# Shaping a nanobody against an acyl carrier protein

The target is an acyl carrier protein from Streptomyces, one of a family of small proteins that shuttle growing fatty acid or polyketide chains between enzymes.

Target sequence: MDRVQITETVRECVTELIGTTAFSDDDLLADHGLDSLAGVELTLNLEDRFDITFGDDELSFEHFSKVDTIVGLIEAKLGRTVPG

Starting nanobody sequence: QVQLVESGGGLVQAGGSLRLSCAASGSIYRPLVMGWYRQAPGKERELVAAIILNFSIEYADSVKGRFTISRDNAKNTVYLQMNSLKPEDTAVYYCNFYIGYREGGRLVSSDYWGKGTPVTVSS

Predicted starting complex, target first:
Amino acid sequence: MDRVQITETVRECVTELIGTTAFSDDDLLADHGLDSLAGVELTLNLEDRFDITFGDDELSFEHFSKVDTIVGLIEAKLGRTVPG
Amino acid sequence: QVQLVESGGGLVQAGGSLRLSCAASGSIYRPLVMGWYRQAPGKERELVAAIILNFSIEYADSVKGRFTISRDNAKNTVYLQMNSLKPEDTAVYYCNFYIGYREGGRLVSSDYWGKGTPVTVSS
């Protein structure tokens, strides 16, 4: 998946939780109503959609604060699945 | 199966302190929420404190500034440090883990509860 596809999927998951597309990729999602429990739901949804598992060190507010930071995290995780 | 075991409860005088521990045993995926609830006689069970991933820590208003929740992920253990205890803190304290995992490609999540540890605060 390329970054555009990852971003579109992340934005879909966020939209399902907050009920609007009126946010940019560099907005703080908490300012758009994404609270900590919604963050748990988002985590589970993203793991399902991308078939990945986030580690404890990755499941932080800093990593999940913005669409851009979530996309970057997912992009890095998908790149690490290269056989080596 | 996950089993939660509380410890650290007991009788303490008002103004005193107790530290509750809750350890999860068995095969455990990843706790999404770890928390403490309490139930006094004749009352509904209420949230005391919860850790939600590394996103936030929540406290009931009645315990803010007196109680501190913490965890040790390596031991799958959650703690509740209870300071400046009052008679109204008298209750059975329950730990709760909300655990999420994949099974057969499907996400599955479940609540687990401890048996409870009684705390009595005397005046």

The site spans helices and loops, mixing hydrophobic target residues such as V40, L44 and L59 with acidic ones such as E47, D48 and D56. Numbering is sequential along each chain, with no antibody scheme applied.

Every swap is made in the binder's recognition loops (CDR1, CDR2 and CDR3), and each variant is built from and compared with the best design so far. All structures and changes in binding are computed predictions, untested by experiment.

## Around the three binding loops

What does Y98L do in CDR3, where the tyrosine has no consistent contact with the target? The swap is predicted to weaken binding. Leucine finds no lasting partner either, so the contacts do not explain the loss.

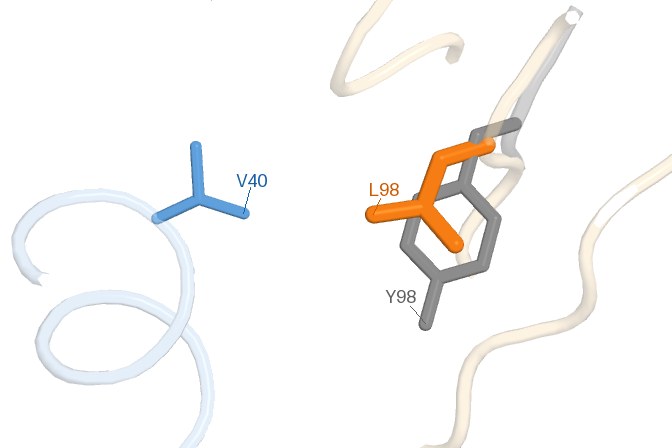
Y98L near target V40, with the old side chain in gray, the new one in orange and the target in blue. These views use one predicted model apiece and draw its polar contacts as dashes; the description keeps to bonds found in a majority of the models.

Can tyrosine stand in for arginine with R30Y? This CDR1 arginine forms a salt bridge with target E47, hydrogen bonds to the backbone of F54 and rests against L59. Predicted affinity decreases sharply, and the variant has no reliable modelled position on the target. A neutral ring probably cannot replace the arginine's charge and flexible reach.

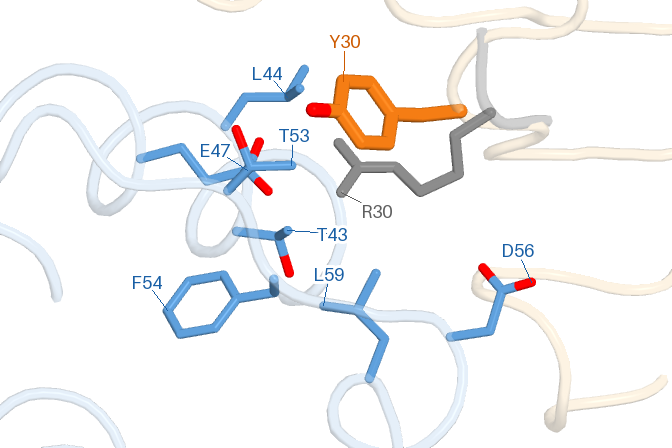
R30Y overlaid on the earlier design's pose, near target E47, F54 and L59.

How does I52S fare in CDR2, where isoleucine lies against target S36 and L37? It is strongly disfavored by the calculation, and the binding geometry becomes uncertain. Small, polar serine likely gives up useful hydrophobic cover on this helix.

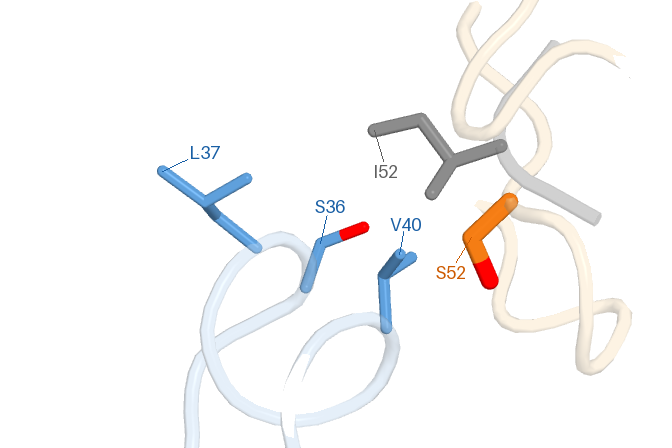
I52S beside target S36, L37 and V40.

What if R30D reverses the charge of the arginine paired with target E47? This is expected to reduce affinity greatly, and no dependable complex emerges. Aspartate would put a negative charge beside an acidic surface, plausibly turning attraction into repulsion.

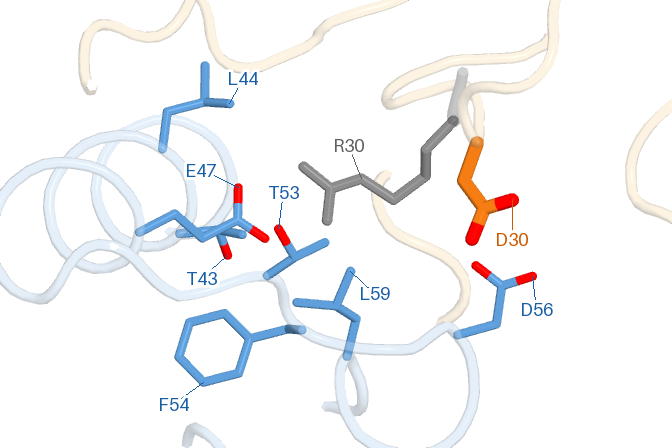
R30D overlaid on the earlier design's pose, near target E47, F54 and D56.

What comes of rewriting CDR2 with I52P+L53E+F55D+S56G? Binder I52 touches target S36 and L37, while binder L53 meets V40 and L59. The F55 ring sits among target G39, L59, S60 and F64, and binder S56 hydrogen bonds to S36. The combination is predicted to impair binding severely, with no trustworthy placement. Trading hydrophobic side chains for acids is a likely cause, although no single swap can be blamed.

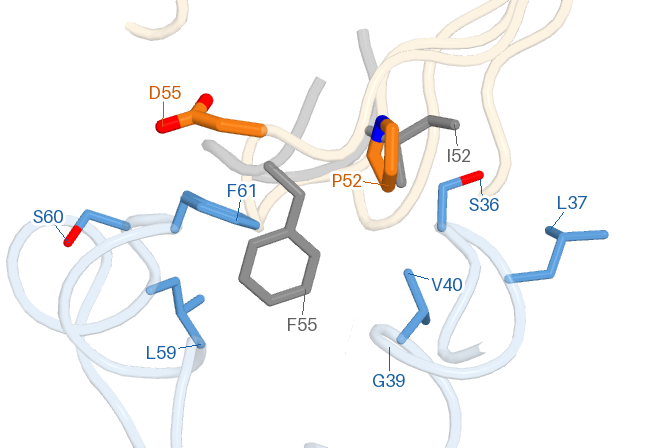
F55D and I52P with target S36, L37, G39, L59 and S60.

## Along the target's central helix and its edges

Does a methyl group matter in G100A, at a CDR3 glycine with no regular target contact? The swap is predicted to strengthen binding and is carried forward. Alanine now touches target L44. Elsewhere, binder Y29 gains contacts with target E47 and T53, and binder F55 reaches T43, though binder I52 leaves L37. The methyl may fill a small gap or steady the loop.

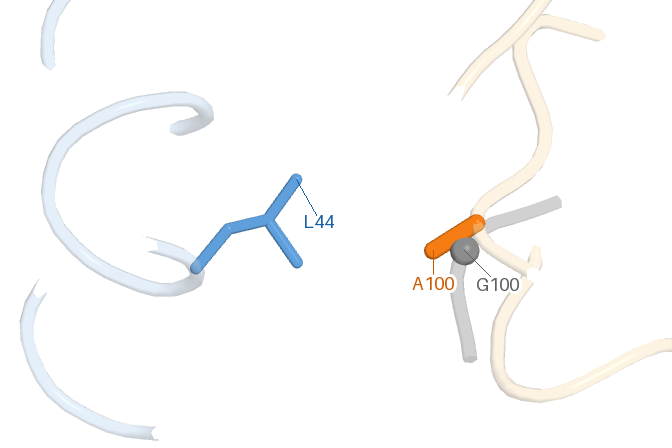
G100A beside target L44.

Is there room for V33I in CDR1, where valine only grazes target L37? Predicted affinity decreases. Isoleucine brushes both L37 and V40, and binder R30 gains a salt bridge to target D56, but binder F55 loses V40 and T43, and binder L107 loses D48. The extra bulk may nudge neighboring loops out of place.

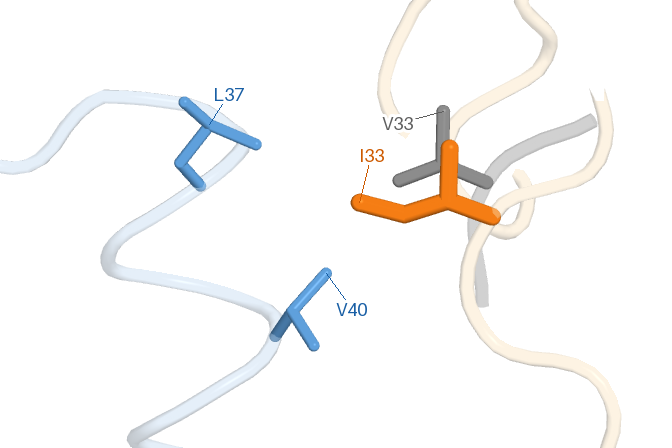
V33I near target L37 and V40.

What about S110A, at a CDR3 serine that makes no persistent contact with the target? Predicted binding is essentially unchanged, and the swap is not kept. Alanine also stays clear, suggesting that the hydroxyl matters little here.

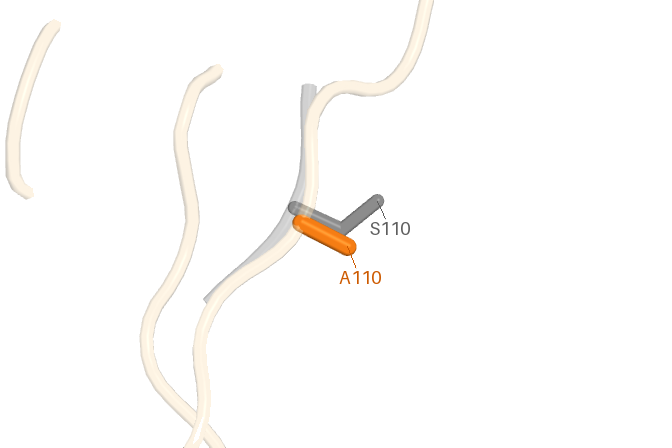
S110A, with no target residue close enough to draw.

What happens when L32V shortens the CDR1 leucine lying across target V40 and L44? The calculation strongly disfavors it. Valine keeps V40 but loses L44. Other contacts shift too: binder L53 and N73 pick up target T43 and D56, while binder Y29 and I52 lose packing against E47 and S36. Leucine's length seems necessary to span both hydrophobic residues.

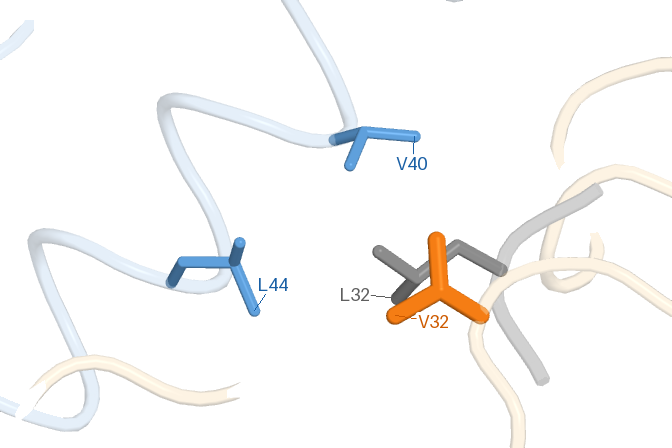
L32V beside target V40 and L44.

Does P31I make a difference, replacing a CDR1 proline that has no stable target partner? Predicted affinity stays about level, so proline remains for now. Isoleucine does not engage the target either, which suggests a tolerant position.

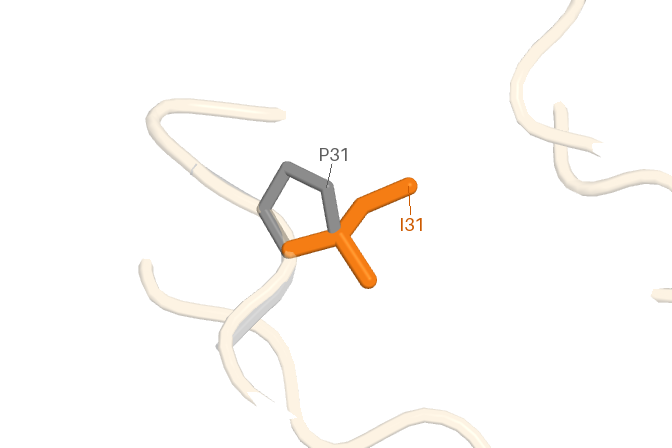
P31I, with no target residue within drawing range.

## From the acidic patch to the target's loop

How does Y29R+P31I+L53S+L107P play out across all three loops? Beforehand, binder Y29 hydrogen bonds to target E47 and T53, and binder P31 has no regular partner. Binder L53 touches target V40 and L59, and binder L107 now leans on D48. The set is predicted to improve binding, and all four swaps join G100A in the best design so far.

Neither R29 nor I31 holds a target contact, S53 keeps only L59, and P107 stays against D48. Binder F55 adds target F61 and a backbone hydrogen bond with L59, and binder I52 regains L37, though binder R30 loses L59. CDR2 may be seated better, but the gain cannot be assigned to one swap.

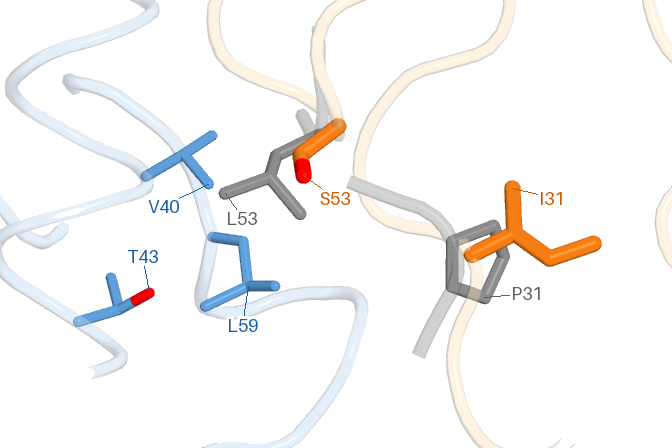
L53S and P31I with target V40, T43 and L59.

What does P107N do to the CDR3 position resting on target D48? Predicted affinity increases, and asparagine is carried forward. It lies against target L44 and hydrogen bonds to that residue's backbone, as well as to E47 and D48. Its own backbone also bonds to D48, using a donor that proline lacks. Binder R102 gains a salt bridge with D48. This polar network probably outweighs the contacts lost between binder Y98 and target V40, and between R102 and the backbone of target I52.

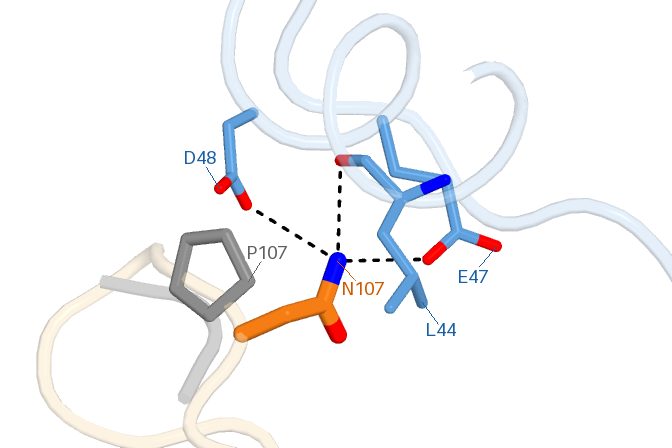
P107N beside target L44, E47 and D48.

Can S56D put an acid in place of the CDR2 serine that hydrogen bonds to target S36? The swap is expected to reduce affinity. Aspartate still bonds to S36, so the contacts offer no clear explanation. Extra negative charge may be costly against an acidic target.

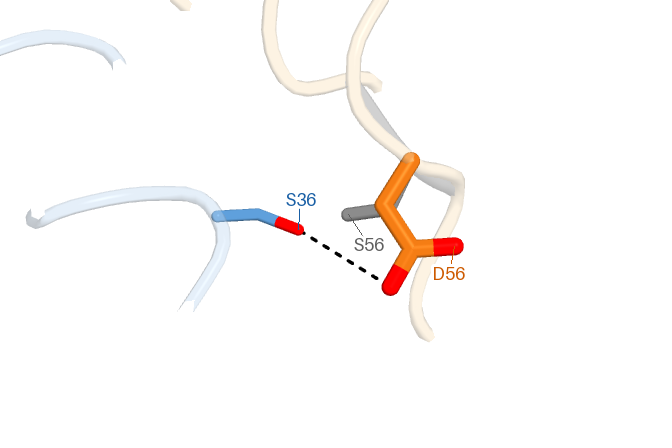
S56D beside target S36.

How does a hydrophobic side chain fare with R30I? By now the arginine pairs with target E47 and D56 and bonds to the F54 backbone. The variant is predicted to weaken binding. Isoleucine merely rests against D56, and new packing by binder Y98 and N107 apparently fails to compensate. As with tyrosine and aspartate, losing the positive charge is the likely problem.

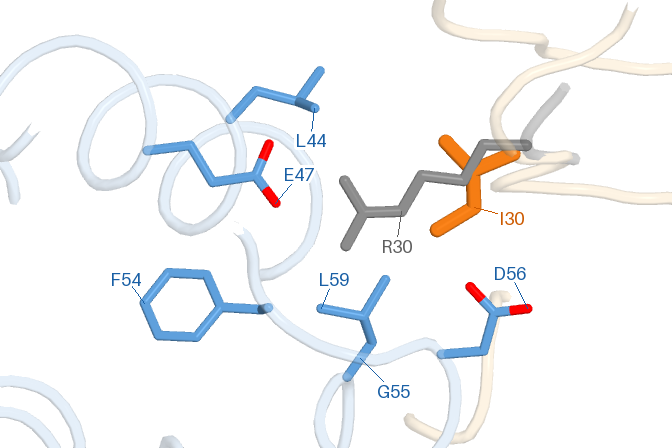
R30I near target E47, F54 and D56.

What if N107Y puts a ring where asparagine hydrogen bonds to target L44, E47 and D48? The calculation disfavors it. Tyrosine touches L44, as does binder A100, but the position's hydrogen bonds vanish. So do the links from binder R30 to target D56 and from binder Y98 to E41. The compact amide appears to fit this polar spot better.

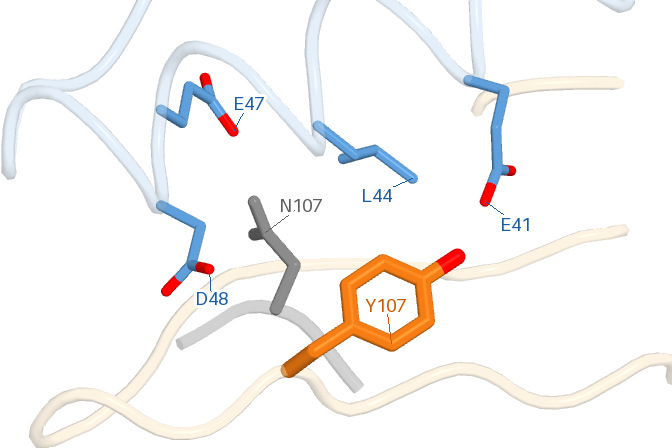
N107Y among target E41, L44, E47 and D48.

Can leucine do the job of phenylalanine in F55L? This CDR2 residue contacts target S36, G39, V40, T43, L59, S60, F61 and F64, and shares a backbone hydrogen bond with L59. Predicted affinity decreases steeply. Leucine retains only S36, G39 and S60, while binder R30 and S53 also lose contacts. The broad ring probably fills the space between helix and loop in a way leucine cannot.

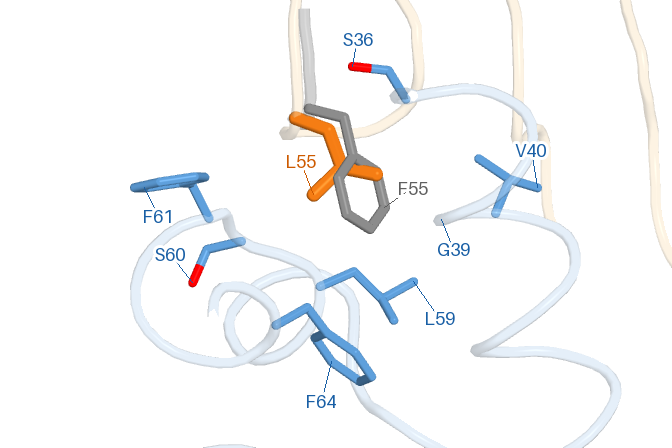
F55L among target G39, V40, L59, F61 and F64.

What does S53N change at the CDR2 serine lying against target L59? It is predicted to impair binding. Asparagine only skims target V40 and L59, and neighboring binder N54 loses its S60 contact and trades its backbone-to-backbone bond with L59 for a different hydrogen bond. Binder R30 gains L59 but loses D56. A larger polar group may disturb how the loop sits.

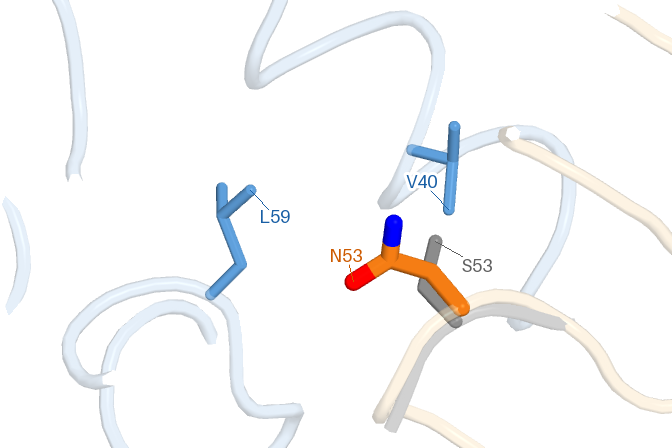
S53N near target V40 and L59.

## The interface as a whole

The best design overall carries Y29R+P31I+L53S+G100A+L107N, with position 107 reached by way of proline. It is predicted to bind far more strongly than the starting nanobody.

Final sequence: QVQLVESGGGLVQAGGSLRLSCAASGSIRRILVMGWYRQAPGKERELVAAIISNFSIEYADSVKGRFTISRDNAKNTVYLQMNSLKPEDTAVYYCNFYIAYREGGRNVSSDYWGKGTPVTVSS

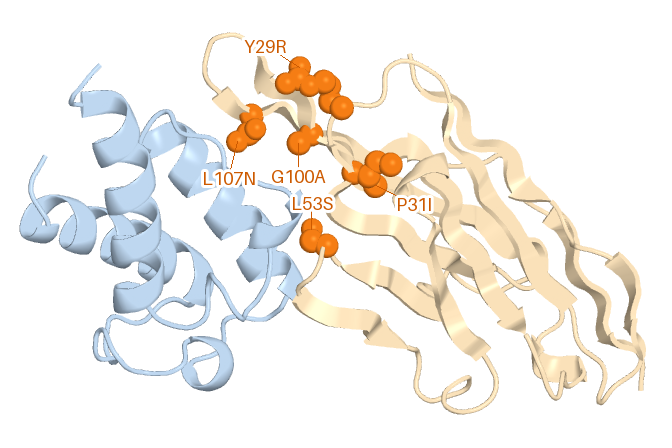
The final complex, with the target in pale blue, the binder in pale orange and side chains that differ from the start as orange spheres.

The predictions favor a binder that covers this target's hydrophobic surface with well-fitted side chains: an aromatic ring at 55 between helix and loop, a leucine at 32 spanning target V40 and L44, and an isoleucine at 52 against S36 and L37. Backbone hydrogen bonds from binder N54 and F55 to target L59 accompany this packing. Serine is preferred to asparagine at binder position 53, and alanine to glycine at 100.

At the acidic patch, the calculations favor positive charge and hydrogen bond donors: arginine at 30 for target E47 and D56, and asparagine at 107 for E47, D48 and the L44 backbone. Binder R102 pairs with target D48 and D51, though no swap tests it, and binder Y98 ends up bonded to E41.

The predictions argue against shrinking the hydrophobic anchors at binder positions 32, 52 and 55, removing the charge at 30, adding acids to CDR2, or enlarging V33 or N107. Binder positions 31 and 110 appear indifferent to the swaps tried.